# Exploring minibinder variants against medium-chain acyl-CoA dehydrogenase

The target is mitochondrial medium-chain specific acyl-CoA dehydrogenase.

Target sequence: MYERVESWVEGPGERWAERIEASGTVPEELWTELNDHGFLRVAAPREYGGLGLGFTRWMELMEVFSRSHGSIRMIVHVCNGIWRSLDGHATDDQRKRFVVPAVNGELKIAFTLTEPDNGTGADITTSVTREGDTYYLSGRKHLITFGMRCDYYLLAARVAGSTGRDGTVALLVPRHAAGVHAQDSSQTMGVTGTDHATLTFDRTPVPVDHRIGAEGDGLEIFLGGFLTPSRISVAMSCVGLAERAQRLALEYARRRVTFGKKLAERQAIQFMLAENATEIEAARQLVLHAARSCESGAEDASMKSSMAKMHAVTMLTSVTDKALQIHGGRGYWKDHPMERVYRDARAQRFEEGTNEVQKAVVFRELLRGTAPAAAGAGR

Starting binder: SRAEELNARYDELMFQYMTLAEKAKILMRMLQAAGGNDPELKRELQETFEAMESATQQMEAVEEELVQQ

In silico complex, binder last:
């Protein structure tokens, strides 16, 4: 598997990257090709038709995928993760109807969380009322990745008139259900790339048996056991992206001649490249340690995921800044792969929470390690 | 109990923050693709950052109260 993924990323994957940058869109044929290779179901259980790789082995492949175009990484990440949000709360009937087809590439499901008006103190405003066995959904979602191409929205909503966690619900909303209005925000703003839909729901009928879990489970479905594996995946994606930046910088330094020497012959360049290699390896090992801890169910896996994500993001920023400096700045690379790597590095700081949130998680877990709640029980 | 209420509030704030962080990621990519010059994207990104800061401050306040429980 590893060699197949690496060969694909370095060959077809690079050709797809060129097509995506030239066209500004992610072609449907890319999804089909990824699915035909089994790349969209690597981590999913064998009982659902997945390849059933352990999480640590999956993270080793995630590094390789993350050396490819950011859109390819995003597709692979989402498809190998979406079943986790559903499987923990889905009924057996829902697993047959939604989880198994999604794992096998027969359905696309889009995470549908973000709303236009997320101001200070805002709660989920997209709401449902229930009439018999039907919910009627009303509200707006904003910047929903793949929202123009999915078959279902895995949507966070609120029971109308409720407040707090107990009023939250998770629904699988059919893309073409009555009252669903989807508009590609990227094209409206003149921006090319992966589609990001703005959605309006006008009393959209949704069967009650499309609710994942119970009323009150909505936040748990999106925050629960999904978040720890997802943070580790993002951390590994930073390692793969940094490795790509390092390879580009080294290739450039070996060719570029200034003042009669190749850049690779200059000590300042050599030291930057050596520092990058060291930081990448340290981050890789921290992420793999977090992955093993998550896979084994270690008590501190959540803390280790946040440590790994925070460190990998900091490393990625440092490596890409040095790689950019080695290349002589941004102004010369409108279509150069390093420019894409730098753009992706800037945006990945926010994925699965910023470093400030990761530090808060780590500190909260350190306090649990010293909490006196069991202090009298058996020292 | 108060601790249970505070933990539920923390989860709500964490969900809000994670939603805002996803929005910021997408807006940043769109703004970069537009050459950094789209005033609507700039405004929306700034509002998202302000909301993220507010959510972080509220989570810190919840954690401070939890320590006292």
């Amino acid at each position: 598997m590893y060699e197949r993924v690496e060969s694909w990323v370095e060959g077809p994957g690079e050709r797809w990257a060129e097509r995506i940058e030239a066209s500004g869109t992610v072609p449907e044929e890319l999804w089909t090709e990824l699915n035909d290779h089994g790349f969209l179901r690597v981590a999913a259980p064998r009982e659902y038709g997945g390849l059933g790789l352990g999480f640590t082995r999956w993270m080793e492949l995630m590094e390789v995928f993350s050396r490819s175009h950011g859109s390819i990484r995003m597709i692979v990440h989402v498809c190998n993760g979406i079943w986790r949000s559903l499987d923990g709360h889905a009924t057996d009937d829902q697993r047959k109807r939604f989880v198994v087809p999604a794992v096998n590439g027969e359905l696309k499901i889009a995470f549908t969380l973000t709303e236009p008006d997320n101001g200070t103190g805002a709660d989920i405003t997209t709401s449902v009322t229930r009439e018999g066995d039907t919910y009627y959904l009303s509200g707006r979602k904003h910047l929903i990745t793949f929202g123009m191409r999915c078959d279902y929205y895995l949507l966070a909503a609120r029971v109308a008139g409720s407040t707090g966690r107990d009023g939250t619900v998770a629904l699988l909303v059919p893309r073409h259900a009555a009252g669903v209005h989807a508009q590609d925000s990227s094209q409206t703003m003149g921006v090319t790339g992966t589609d990001h839909a703005t959605l309006t729901f006008d009393r959209t009928p949704v069967p009650v048996d499309h609710r994942i879990g119970a009323e009150g489970d909505g936040l748990e479905i999106f925050l629960g056991g999904f978040l720890t594996p997802s943070r580790i995946s993002v951390a590994m994606s930073c390692v793969g992206l940094a490795e790509r930046a390092q390879r580009l910088a080294l290739e450039y330094a070996r060719r570029r001649v200034t003042f009669g020497k190749k850049l690779a012959e200059r000590q300042a360049i050599q030291f930057m490249l050596a520092e990058n290699a060291t930081e990448i390896e340290a981050a890789r090992q921290l992420v793999l340690h977090a992955a093993r801890s998550c896979e084994s169910g270690a008590e501190d896996a959540s803390m280790k995921s946040s440590m790994a994500k925070m460190h990998a993001v900091t490393m990625l920023t440092s490596v890409t800044d040095k790689a950019l400096q080695i290349h002589g700045g941004r102004g010369y690379w409108k279509d150069h792969p390093m420019e894409r790597v730098y753009r992706d590095a800037r945006a990945q700081r926010f994925e699965e929470g910023t470093n400030e949130v990761q530090k808060a998680v780590v500190f909260r877990e350190l306090l649990r390690g010293t909490a006196p709640a069991a202090a009298g029980a058996g020292r | 109990s108060r601790a249970e209420e505070l933990n539920a509030r923390y989860d709500e704030l964490m969900f809000q923050y994670m939603t805002l962080a996803e929005k910021a990621k997408i807006l940043m990519r769109m703004l970069q693709a537009a050459g950094g010059n789209d005033p609507e994207l700039k405004r929306e990104l700034q509002e998202t950052f302000e909301a993220m800061e507010s959510a972080t401050q509220q989570m810190e306040a919840v954690e401070e109260e939890l320590v006292q429980q």

All structures and effects on binding here are a prediction model's estimates, not measurements.

## 1. Y10D and Y17T

Q: Is the pair Y10D and Y17T, in the binder's first helix, beneficial, detrimental or neutral?

A: Detrimental, by prediction, so the starting design remains the running best. Y10 originally rests against the target's R364, while Y17 hydrogen-bonds to target T354 and touches V357. With both replaced, the binder cannot be placed reliably on the target. Losing two large rings probably removes useful packing, though neither mutation can be blamed alone.

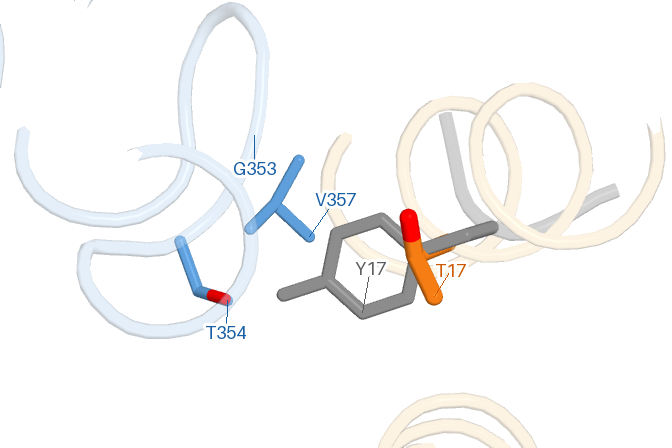
Y17T near target G353, T354 and V357, with the old side chain in gray, the new one in orange and target residues in blue. The close-ups each come from a single predicted structure, whose polar contacts are dashed; some don't hold up in repeat predictions, and the text doesn't count them.

## 2. E63L

Q: Gain, loss or no change from E63L, in the second helix?

A: A large predicted gain, and this variant becomes the running best. The glutamate only grazes target A360 and R364, whereas leucine settles against both and against F363. A hydrophobic side chain seems to suit this largely nonpolar patch of helix. Elsewhere, binder D11 gains a salt bridge to target R364 and binder V67 reaches F363, while binder Q16 loses a hydrogen bond to the target's backbone.

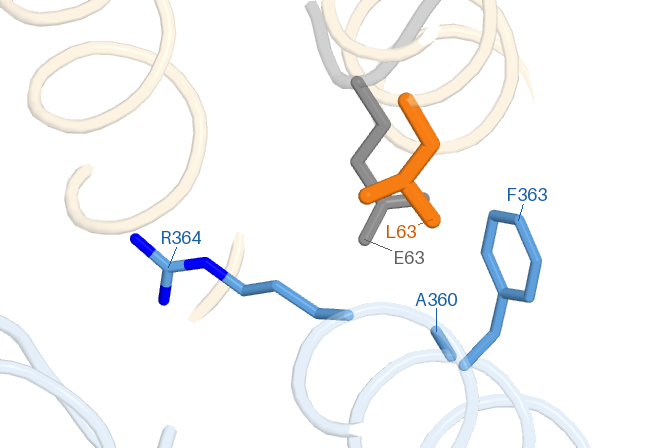
E63L beside target A360, F363 and R364.

## 3. D11E

Q: Could D11E, in the first helix, cost the binder some of its grip?

A: Yes, the predicted grip loosens, so D11 stays. The aspartate forms salt bridges with target R165 and R364 and touches R379. The longer glutamate bridges all three, while binder K25 loses contact with target F350. These contacts do not readily explain the setback.

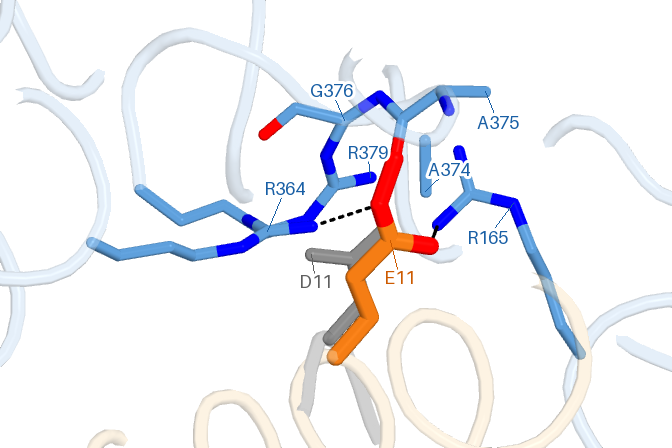
D11E among target R165, R364 and R379.

## 4. D11N

Q: Is D11N bad news for binding?

A: Yes, very bad news in the prediction, and D11 stays again. Asparagine is similar in size but uncharged, and the salt bridges to target R165 and R364 give way to a hydrogen bond with R364. That trade may contribute here, although D11E suggests that charge is not the whole story.

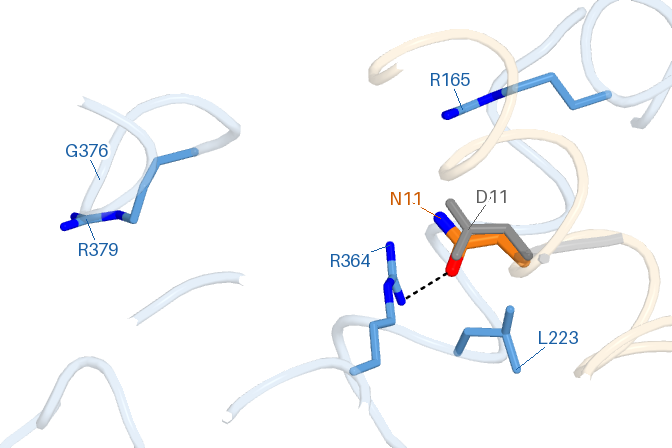
D11N with target R165, L223, R364 and R379.

## 5. L63V

Q: Would the binder bind better or worse after L63V?

A: Far worse, according to the model, so leucine is kept. Leucine spans target A360, F363 and R364, but valine reaches only F363. Being hydrophobic is apparently not enough here without the length to cover the patch.

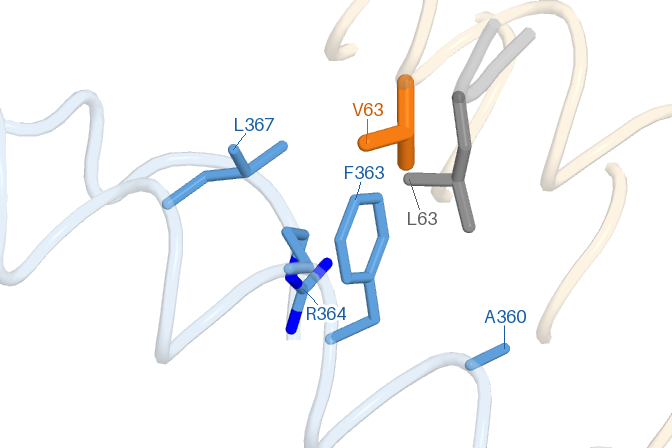
L63V facing target A360, F363, R364 and L367.

## 6. F49Q

Q: Is F49Q, in the second helix, a neutral change for binding?

A: No, it is predicted to be beneficial, and it joins the running best. Glutamine lies against target F350, as phenylalanine does. Binder M28 gains contact with target A347, and binder Q32 hydrogen-bonds to the backbone of target R343. Meanwhile, binder K25 and M30 lose touch with target F350 and S185, respectively. The slimmer side chain may let this region settle differently, but the contacts offer no clear cause.

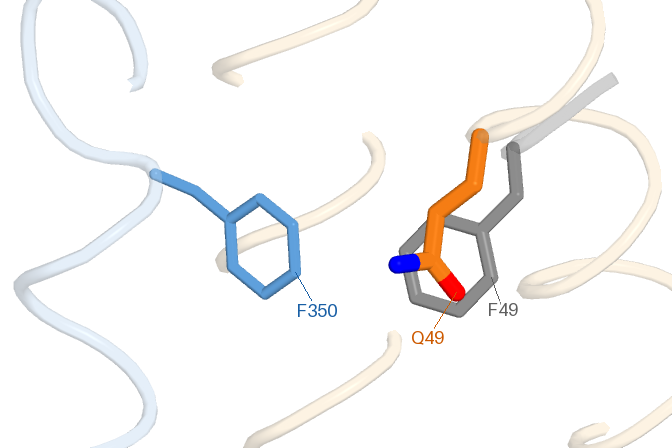
F49Q next to target F350.

## 7. Y10F and M14D

Q: Which label fits Y10F with M14D, both in the first helix: beneficial, detrimental or neutral?

A: Beneficial, by prediction, and both are carried forward. Lacking tyrosine's hydroxyl, F10 keeps the contact with target R364 and adds the nonpolar A360 and V361. Binder position 14 leaves target V357 to touch L227 and form a salt bridge with R231.

The whole binder also shifts, gaining a backbone hydrogen bond between its N7 and target R364 but losing the salt bridge between its D11 and target R165. Better ring packing and the new charge pair could each help, and no variant separates them.

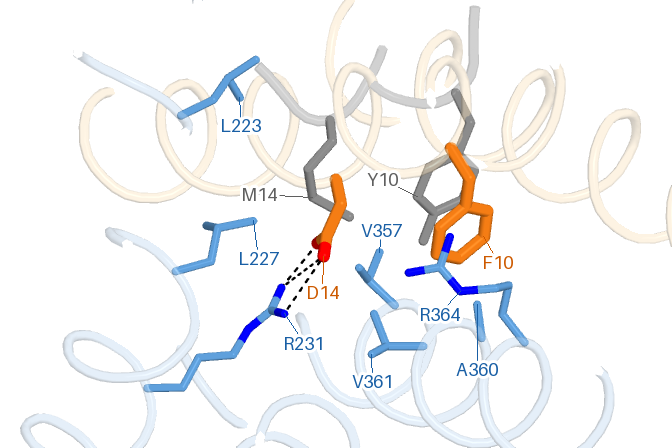
Y10F and M14D with target L227, R231, V357, A360, V361 and R364.

## 8. F15P and K25L

Q: Gain, loss or no change from F15P with K25L, in the first helix?

A: Essentially no predicted change, and neither is kept. F15 sits among target L113, F222, L223 and L227, of which proline retains only the last two. L25 touches target A347, giving up lysine's contact with F350 and salt bridge to E351. Binder M18 and M30 pick up target S230 and M189, respectively. That may compensate, but the tolerance is surprising because proline usually disrupts helices.

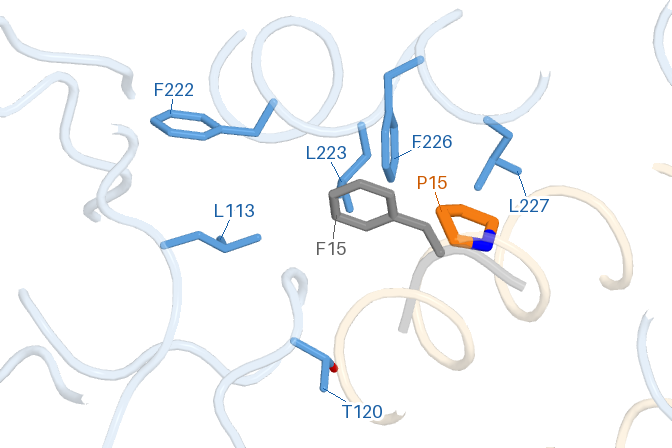
F15P near target L113, F222, L223 and L227.

## 9. D11Y and Y17M

Q: Could D11Y with Y17M loosen the binder's grip?

A: No, the modelled grip stays about the same, and the running best is unchanged. Y11 gives up the salt bridge to target R364, but lies against L223 and L227 and hydrogen-bonds to the L223 backbone. M17 preserves tyrosine's packing against target T354 and V357. The new ring contacts may offset the lost charge pair, though the second mutation and scattered changes elsewhere blur the picture.

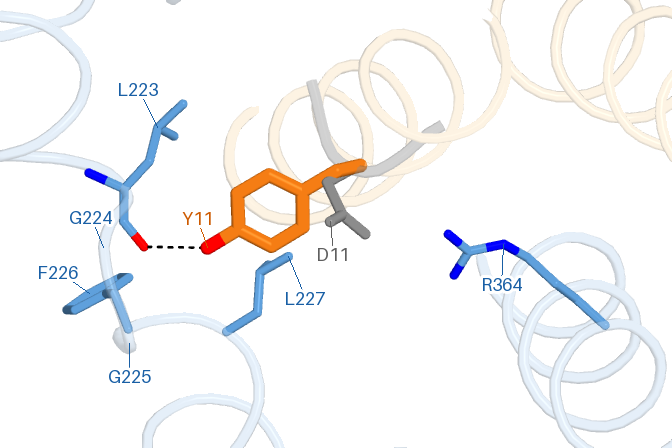
D11Y beside target L223, L227 and R364.

## 10. E64A

Q: Would E64A, in the second helix, be bad news for binding?

A: No, it is predicted to be neither good nor bad, and E64 stays. Neither side chain makes lasting contact with the target, which probably explains the indifference.

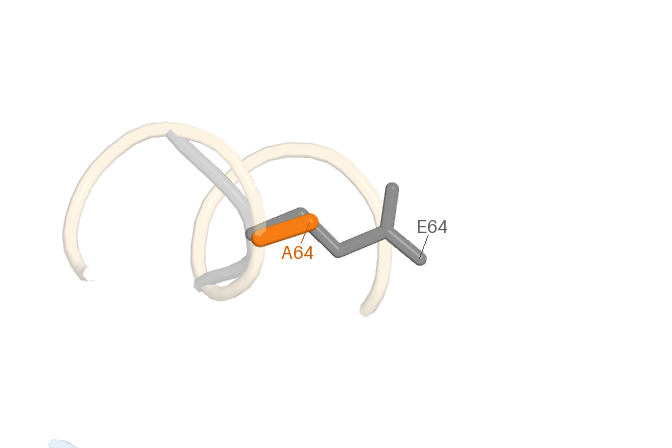
E64A, with no target residue close enough to be drawn.

## 11. F10W

Q: Would binding be better or worse after F10W?

A: Worse, the model suggests, so F10 remains. Tryptophan touches the same target residues, A360, V361 and R364. However, binder L63 loses target A360, and binder V67 loses target L367. The bulkier ring may crowd the second helix away from this shared patch.

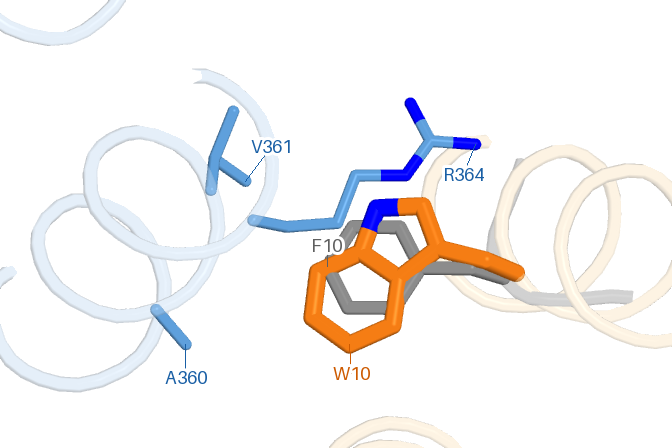
F10W against target A360, V361 and R364.

## 12. E44Q

Q: Is E44Q, in the second helix, neutral as far as binding goes?

A: Yes, it is computed to be neutral and is not adopted. Glutamate hydrogen-bonds to target H142, which glutamine only brushes. Binder K23 picks up both a hydrogen bond and packing with that histidine, plausibly covering the loss.

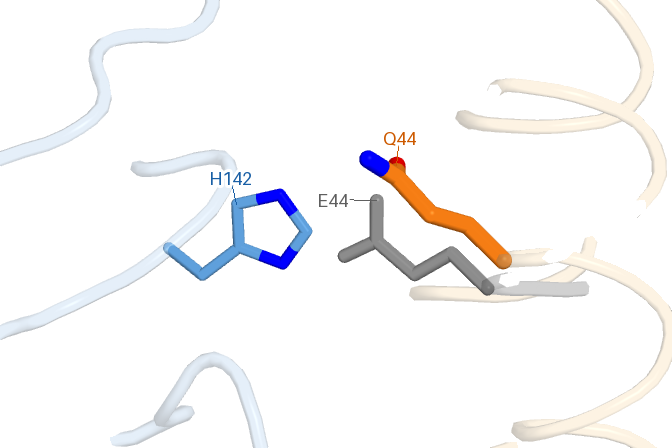
E44Q near target H142.

## 13. K25E

Q: Is the charge reversal K25E beneficial, detrimental or neutral?

A: Neutral, by prediction, so K25 stays. Lysine touches target F350 and pairs with E351, while glutamate rests against A347 instead. Together with the variant containing K25L, this suggests that the salt bridge is dispensable.

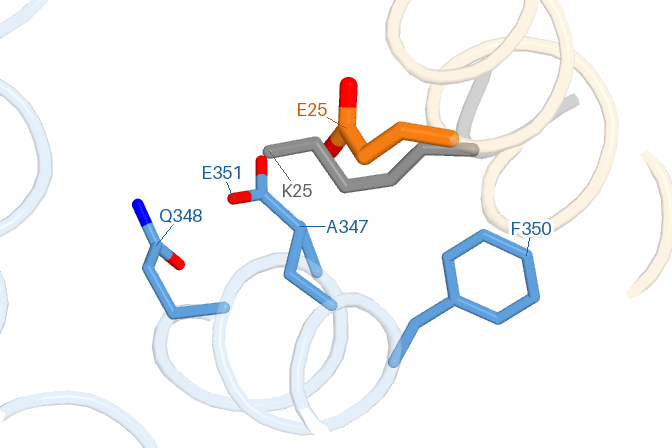
K25E with target A347, Q348, F350 and E351.

## 14. A21H

Q: Gain, loss or no change from A21H, in the first helix?

A: No real change in predicted binding, and A21 is retained. Alanine hardly reaches target F350 and T354. Histidine meets both, along with E351, and hydrogen-bonds to the F350 backbone. The cost of burying a polar ring may cancel the benefit of those contacts.

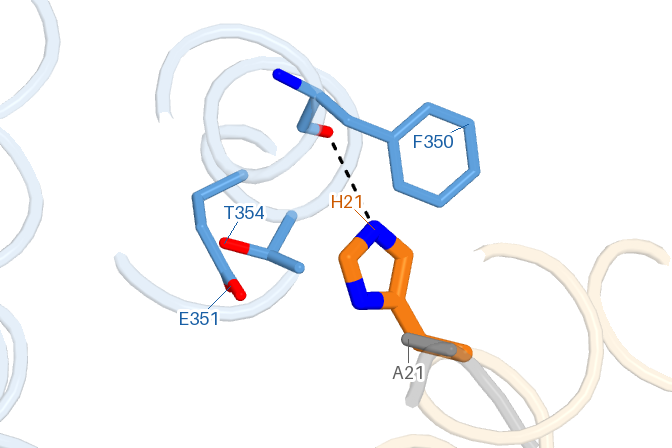
A21H beside target F350, E351 and T354.

## What this target wants

The overall best is variant 7, which carries Y10F, M14D, F49Q and E63L. It is predicted to bind far better than the start, with a confidently modelled interface.

Final binder: SRAEELNARFDELDFQYMTLAEKAKILMRMLQAAGGNDPELKRELQETQEAMESATQQMEAVLEELVQQ

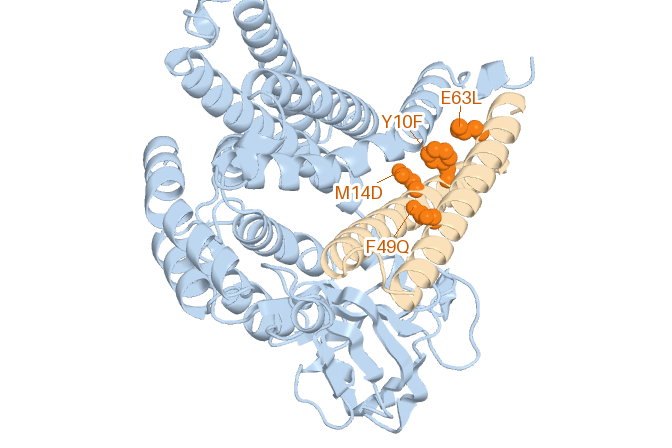
The final complex, with the target in pale blue, the binder in pale orange and side chains that differ from the start as orange spheres.

The predictions favor well-fitted hydrophobic side chains against the target helix from A360 to R364. Leucine at binder position 63 has the clearest support, with phenylalanine at 10 alongside it. They also favor glutamine over phenylalanine at 49, beside target F350, and aspartate over glutamate or asparagine at 11, near target R364. Aspartate at 14 pairs with target R231, though its benefit is seen only together with F10. Tyrosine or methionine at 17 can cover target T354 and V357.

The choices to avoid in the binder are valine or glutamate at 63, tryptophan at 10, and Y10D combined with Y17T. Positions 21, 25, 44 and 64 tolerate the mutations tried, and an extra contact or salt bridge does not by itself mean better predicted binding.